# Shaping a minibinder against FabZ

Our target is the 3-hydroxyacyl-[acyl-carrier-protein] dehydratase FabZ from Planctomycetota.

Target sequence: MATETQMRFRQLDRILEIKPGESIRATLTVHGNEDYLRDHFPLFKVMPGVLMLEALFQASCWLIRSTDKFRHSLLTLKEARNVKFADFMEPGQSLVIHAEILKSDDATVTIKAAGTKGDVVAVSARLIISRSSLADKDPDLAALDEFMKESMRKELNKLVHQD

Starting binder: RKVTLTIRRRRIDTGEEGTETSIFVLEPDTDLKVELARIAFALAAEMKELGEAYEFEIILDDNGFQRTMRLTAFADGDFNFKID

Predicted structure:
């Protein structure tokens, strides 16, 4: 991959705790040997704010998926409010992410999320995340929908158990 | 791949408006929503540096497939966005 620091679907190192219906804690560590950083090593500086926001989104999605028992294959970030960035990340630093459900209806979940570096809040936002499934739009996609859900269950287990 | 980037902006305190359109080259695998988020952070940083507040409508058009973001960026660097 020759692109700049690219968001990946799996941005978290591990999940420390999930309380379905309530909250999640997870971590992300900036590694000095990531593909982007290795390709641009002399210019490496700070993890972009986009990656920190993606980490908040991924943690929020795991909380929603575990709360919904993986009922929905698609979670989409529709809105972010009060997005704040107070710091930059350097290689070796870790972001501890906390996200909690503020409210939920059939179509959306509102999440309050923040990432801290030590005792400094490096990123925070309110996220409005929509829920849907491929099969809702096209019944012919039901098998793909189930494959995606099963893939996500396996990934969550990996993040929680950190084998 | 080449995408068209259109930025419409409106200064919150004066109502002054502007529009820019440009060609933007993206890596083939780039998700348009990720690129909109990058643009939001860049614009928010600029508003903080200038001490100005704007409303933006940002459109990425990839050969007819569009993603639109509405962004409000404040003088202190805080911002809100919504992706349609």
């Amino acid at each position: 991959m020759a692109t700049e620091t690219q968001m990946r679907f799996r941005q978290l190192d591990r999940i420390l705790e999930i309380k379905p219906g309530e909250s999640i804690r997870a971590t992300l560590t900036v590694h000095g040997n990531e593909d982007y950083l290795r390709d641009h090593f002399p210019l490496f500086k700070v993890m972009p704010g986009v990656l920190m926001l993606e980490a908040l989104f991924q943690a929020s999605c795991w909380l929603i998926r575990s709360t919904d028992k993986f009922r929905h294959s698609l979670l989409t970030l529709k809105e972010a409010r009060n997005v704040k960035f107070a710091d930059f990340m350097e290689p070796g630093q870790s972001l501890v992410i906390h996200a909690e459900i503020l409210k939920s209806d059939d179509a959306t979940v509102t999440i309050k999320a923040a990432g801290t570096k030590g005792d400094v809040v490096a990123v925070s936002a309110r996220l409005i995340i929509s829920r849907s499934s491929l099969a809702d739009k096209d019944p012919d996609l039901a098998a793909l929908d189930e494959f995606m859900k099963e893939s996500m269950r396996k990934e969550l287990n990996k993040l929680v158990h950190q084998d | 791949r080449k995408v068209t980037l259109t930025i419409r902006r409106r200064r919150i305190d004066t109502g002054e408006e502007g529009t820019e359109t440009s060609i933007f080259v993206l890596e083939p695998d780039t998700d348009l929503k990720v690129e909109l988020a990058r643009i939001a952070f860049a614009l928010a940083a600029e508003m903080k540096e200038l001490g100005e507040a704007y409303e933006f409508e940002i459109i990425l058009d990839d050969n007819g497939f569009q993603r639109t973001m509405r962004l409000t960026a404040f003088a202190d660097g805080d911002f809100n966005f919504k992706i349609d």

Every structure and binding outcome we discuss is a computer prediction, and none has been measured.

## The first helix and the pairing strand

Let's begin with A37L, in the binder's first helix, where Ala37 just grazes the target's Val50. This mutant is predicted to bind far better, and it becomes our working design. Leucine brushes both Val50 and Leu53 of the target, the binder shifts its position, and binder Phe41 loses contact with target Val83. A larger hydrophobic side chain probably suits this nonpolar patch, though such light contacts hardly explain so large a gain.

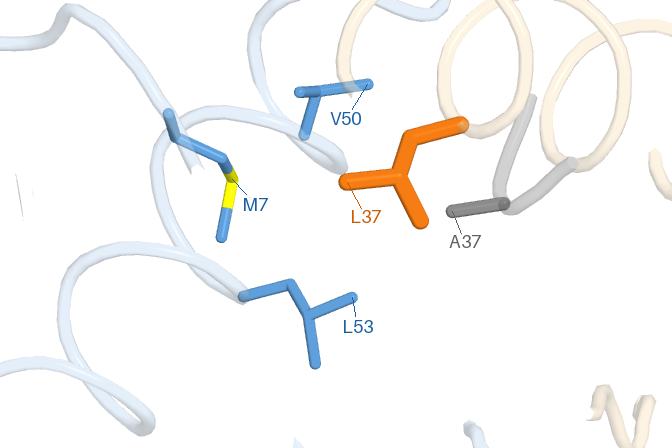
A37L near target Met7, Val50 and Leu53, with the old side chain in gray, the new one in orange and target residues in blue. Here and below, any dashes link polar atoms that lie close in one sampled model; the text counts only contacts that most of the models share.

Next door, R38E reverses the charge of an arginine resting on target Met47. Predicted binding is about the same, so we keep the working design. The glutamate lies against target Val50 instead, perhaps trading one modest contact for another.

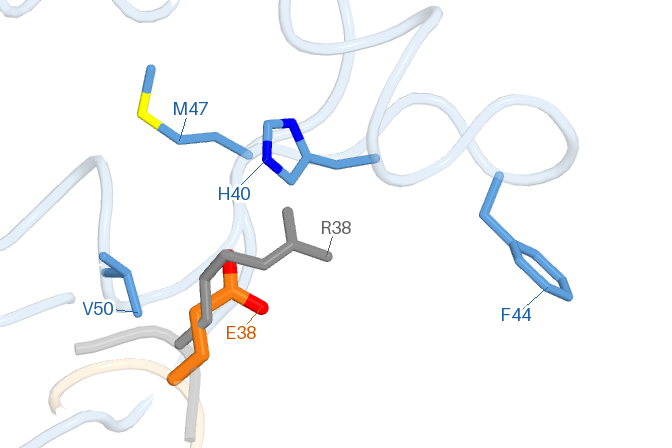
R38E beside target His40, Phe44, Met47 and Val50.

Now take R38E/D78E. Arg38 again starts on target Met47, while Asp78, in the binder strand that pairs with the target, forms a salt bridge with target Lys84. The pair is predicted to bind better, and both edits go forward. Glu38 meets target Val50. Glu78 lies against target Lys84 without the salt bridge and adds a hydrogen bond to target Asn82. Since R38E alone made little difference, the longer reach at 78 is the likely source, possibly with help from Glu38.

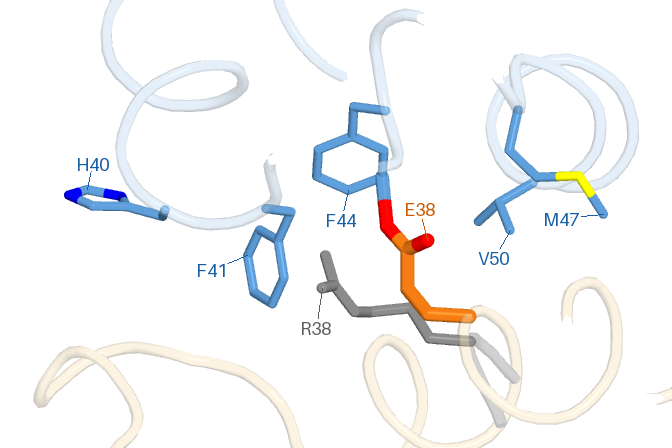
The R38E edit of this pair, with the target's His40, Phe41, Phe44, Met47 and Val50.

K33V/K82T replaces two lysines: Lys33 in the helix skims target Thr76 and Leu77, and Lys82 in the strand leans on target Glu79. The prediction hardly moves, and neither edit is kept. Val33 finds no steady partner, Thr82 still meets Glu79, and binder Phe81 loses target Val83. Apparently the contact with Glu79 does not need a positive charge.

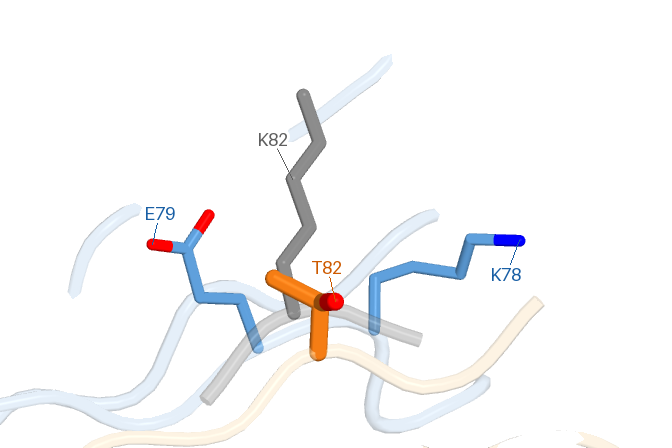
K82T alongside target Lys78 and Glu79.

## The helix face around target Val50

In F41L/N63D, we change a helix phenylalanine that covers target Gly49, Val50, Leu53 and Phe85, along with a loop asparagine that has no steady target contact. This mutant is predicted to bind worse and is set aside. Leu41 picks up target Val46 but loses Leu53, while Asp63 stays off the interface. I suspect the missing aromatic ring, although the two edits are not separated.

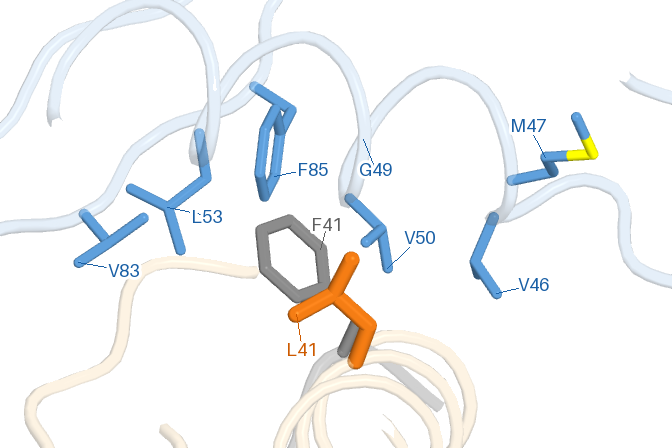
F41L among target Val46, Gly49, Val50, Leu53 and Phe85.

What about L37F, where the leucine lightly touches target Val50 and Leu53? Predicted binding is worse, so leucine stays. The ring grazes target Val50 and Leu77 and no longer meets Leu53. Its extra bulk brings no firmer packing, which suggests that shape matters here as well as hydrophobicity.

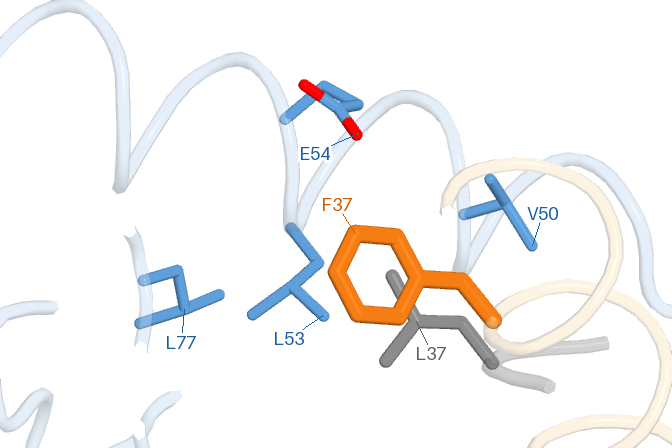
L37F with target Val50, Leu53, Glu54 and Leu77.

Here is K33V by itself, removing the lysine that skims target Thr76 and Leu77. We see essentially no change in predicted binding, and the working design stands. The binder shifts and Val33 settles against target Ala2, a small contact that seems to offer no net advantage.

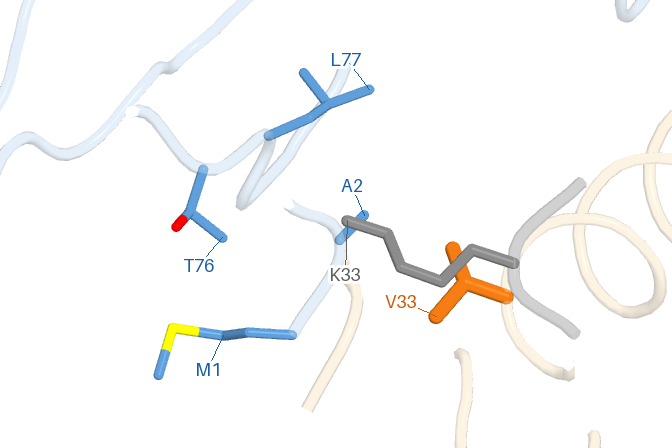
K33V near target Met1, Ala2, Thr76 and Leu77.

F24L/K33V/V34F/N80D spans several parts of the binder. Phe24, in the second strand, and Val34, in the helix, have no steady target partners, and Lys33 has its light touch on target Thr76 and Leu77. Asn80, in the pairing strand, rests on target Arg81 and hydrogen-bonds to the backbone of target Asn82.

The combination is predicted to bind better, and all four edits enter the working design. The binder repositions, with Val33 on target Ala2 and Phe34 on target Val50 and Leu51. Asp80 keeps the asparagine's contacts and adds a salt bridge to Arg81, while Leu24 stays off the interface. Both the added hydrophobic packing and the charge pair are plausible contributors, but we cannot credit any single edit.

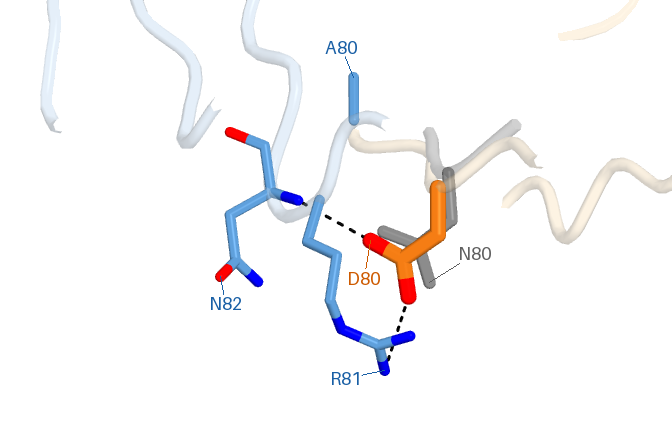
N80D beside target Ala80, Arg81 and Asn82.

## The strand beside target Arg81

D80S replaces that aspartate, with its salt bridge to target Arg81 and its hydrogen bond to the target's Asn82 backbone. The mutant is predicted to bind about as well, and we stay with Asp80. Serine preserves the hydrogen bond but lets go of Arg81, and binder Phe81 loses target Val83. So the salt bridge looks dispensable.

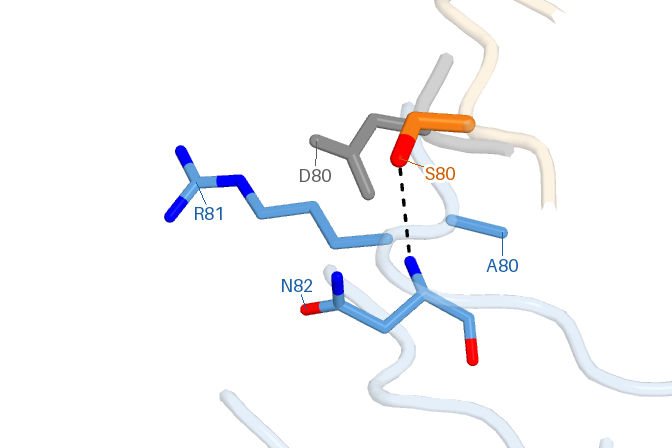
D80S with target Ala80, Arg81 and Asn82.

D80Q puts a longer, neutral side chain in place of the same aspartate, next to target Arg81 and Asn82. Again the prediction is level, and Asp80 remains. Glutamine lies along Arg81 with neither the salt bridge nor the hydrogen bond, and binder Phe81 again loses target Val83. This position appears to accept a range of polar residues.

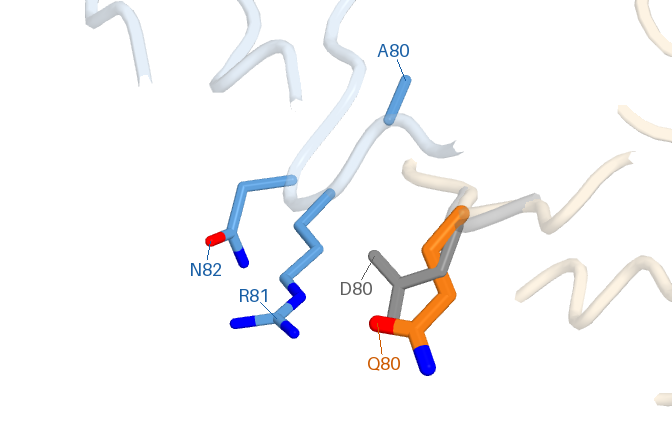
D80Q with target Ala80, Arg81 and Asn82.

## Hydrophobic contacts across helix and strand

Back on the helix, L37Y changes a leucine that now sits against target Met1 and Val50. It is predicted to bind worse, so we drop it. Tyrosine only skims target Val50 and Leu77. Elsewhere, binder Glu38 gains target His40, but binder Asp29 loses a salt bridge to target Arg8, and binder Phe81 loses target Val83. As with phenylalanine, a rigid ring probably fits this spot less well than leucine.

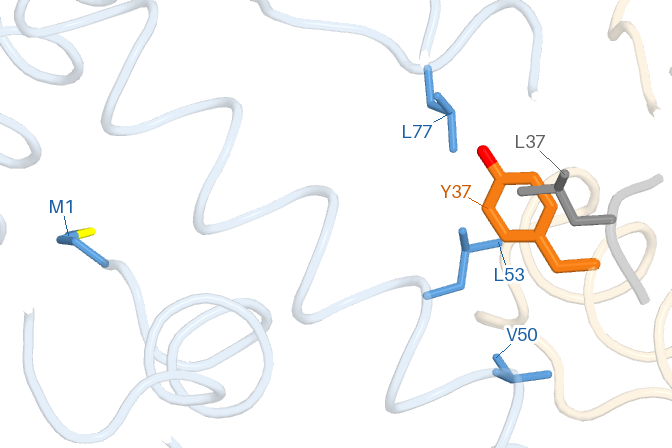
L37Y near target Met1, Val50, Leu53 and Leu77.

Consider E38L/F41N, with Glu38 starting on target Val50 and Phe41 on target Gly49, Val50, Leu53 and Phe85. Binding is predicted to be worse, and neither edit is carried on. Leu38 holds Val50, but Asn41 retains only Phe85, which binder Phe79 now also touches. The bridge from binder Asp29 to target Arg8 disappears. A small polar residue on a nonpolar patch is the likelier cause, though Leu38 may contribute.

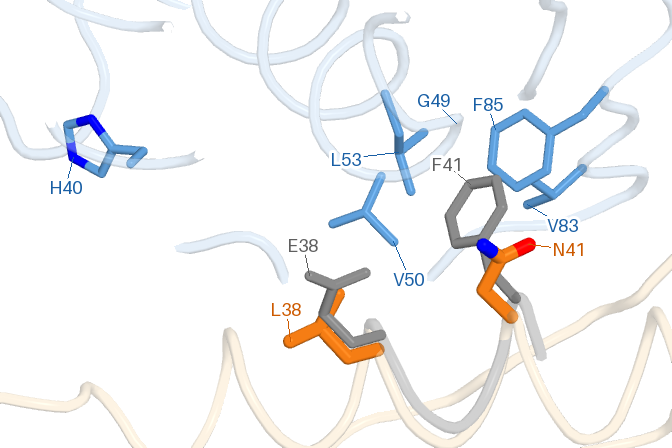
E38L/F41N among target His40, Gly49, Val50, Leu53, Val83 and Phe85.

F34Y/F79V alters two other rings. Phe34 contacts target Val50 and Leu51, while Phe79, in the strand, rests on target Val83 and shares a backbone hydrogen bond with it. The mutant is predicted to bind worse, and both phenylalanines stay. Tyr34 loses Leu51. Val79 keeps its Val83 contacts and even adds a backbone bond to target Asn82. The cost may come from a hydroxyl in nonpolar surroundings, from the smaller side chain at 79, or from both.

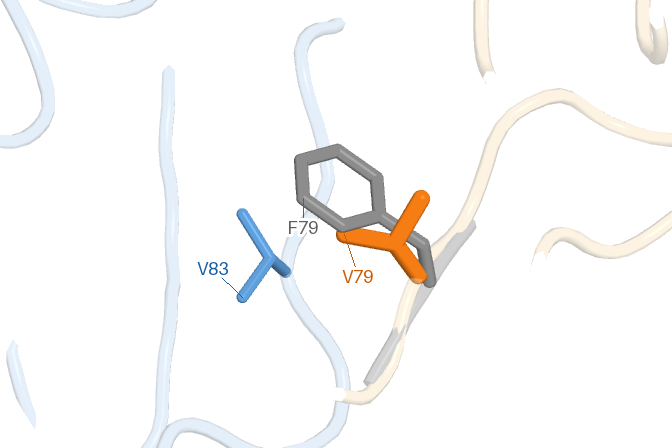
F79V next to target Val83.

## The pairing strand and its surroundings

Now to A73P/E78D/F81M/K82T. Ala73, in the fourth strand, has no steady target contact. Glu78 engages target Asn82 and Lys84, and Lys82 meets target Glu79. Phe81 nestles among target Leu53, Leu77, Ala80 and Val83, with a backbone bond to Ala80.

This mutant is predicted to bind far worse, and we discard it. Met81 keeps the backbone bond but loses Leu53 and Val83, Asp78 loses Asn82, and Thr82 stays on Glu79. Binder Asp29 also parts from target Arg8. Thinner packing could account for the drop, as could a proline disturbing the binder's own sheet, and we cannot tell these apart.

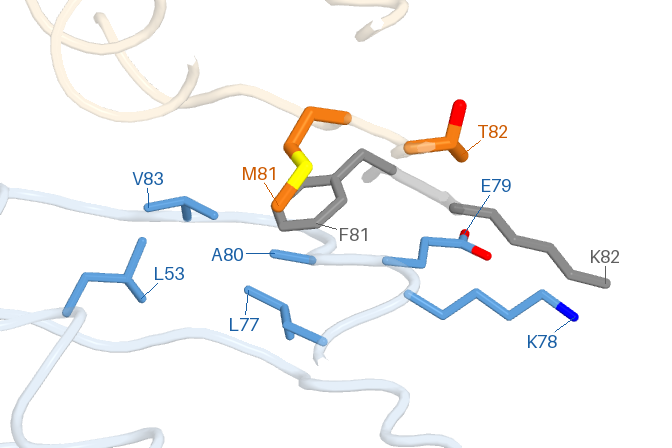
F81M/K82T with target Leu53, Leu77, Lys78, Glu79, Ala80 and Val83.

In E38K/I59T/Q66R/K82V, Glu38 starts on target Val50 and Lys82 on target Glu79. Ile59 and Gln66, in the third and fourth strands, have no steady target partners. Predicted binding is roughly unchanged, so the working design stands. Lys38 touches target Met47 and Val50, Val82 still meets Glu79, and the other two stay off the interface. Binder Phe41 gains target Val46 as binder Phe81 loses target Val83. Charge seems to matter little at 38 and 82.

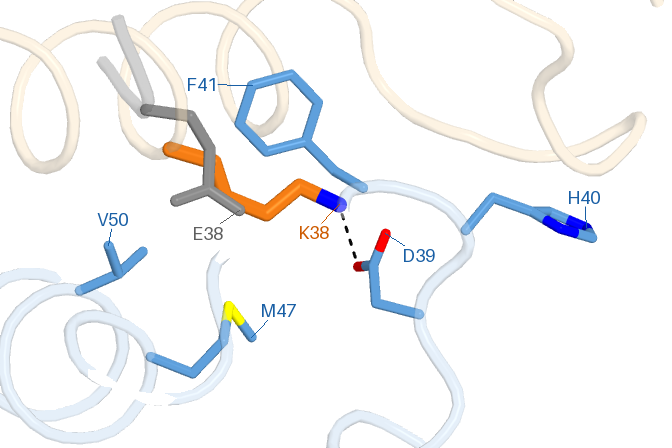
E38K near the target's Asp39, His40, Phe41, Met47 and Val50.

G77V adds a side chain to a glycine in the pairing strand that only brushes target Val83. The result is predicted to bind far worse, and glycine stays. Valine makes just glancing contact with target Val83, Lys84 and Phe85. Binder Phe41 gains target Val46, but binder Asp29 and Glu38 lose target Arg8 and Val50, respectively. The local contacts don't explain so large a loss; perhaps the backbone needs a conformation that glycine adopts easily and valine resists.

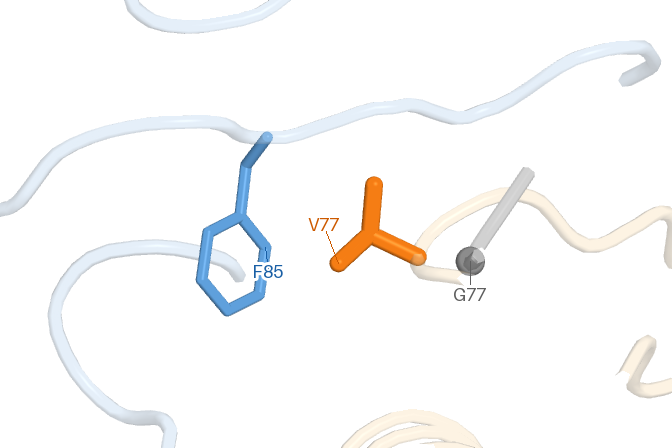
G77V beside target Phe85.

## The whole interface

Our best design overall carries F24L/K33V/V34F/A37L/R38E/D78E/N80D. It is predicted to bind far better than the starting binder, and its interface is modelled with confidence.

Final binder: RKVTLTIRRRRIDTGEEGTETSILVLEPDTDLVFELLEIAFALAAEMKELGEAYEFEIILDDNGFQRTMRLTAFADGEFDFKID

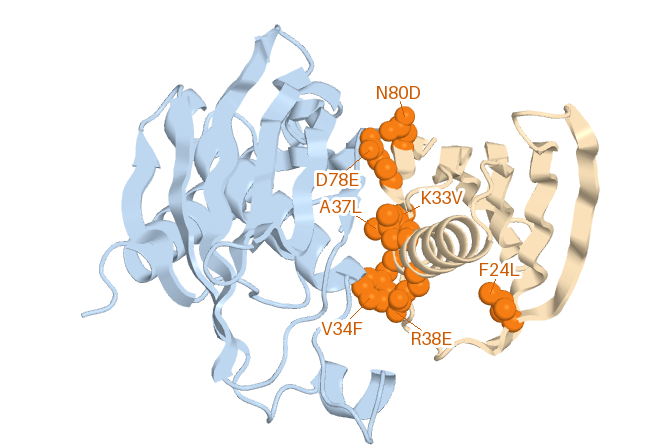
The final complex, with the target in pale blue, the binder in pale orange and side chains that differ from the start as orange spheres.

So what does FabZ want from a binder? The predictions favor a helix that lays hydrophobic side chains over the target's Val50, Leu51, Leu53 and Phe85. Leucine at binder position 37 has the clearest support, while the case for phenylalanines at 34 and 41 rests on combined edits.

They also favor a strand whose residues 79, 81 and 83 form backbone hydrogen bonds with target Val83, Ala80 and Lys78. That strand does best with glycine at 77 and, judging from combined edits, glutamate at 78 and phenylalanines at 79 and 81. Binder positions 38, 80 and 82 are more forgiving, even of changes in charge.

The predictions argue against alanine or an aromatic ring at 37, valine at 77, and probably smaller or polar replacements for the binder's interface phenylalanines.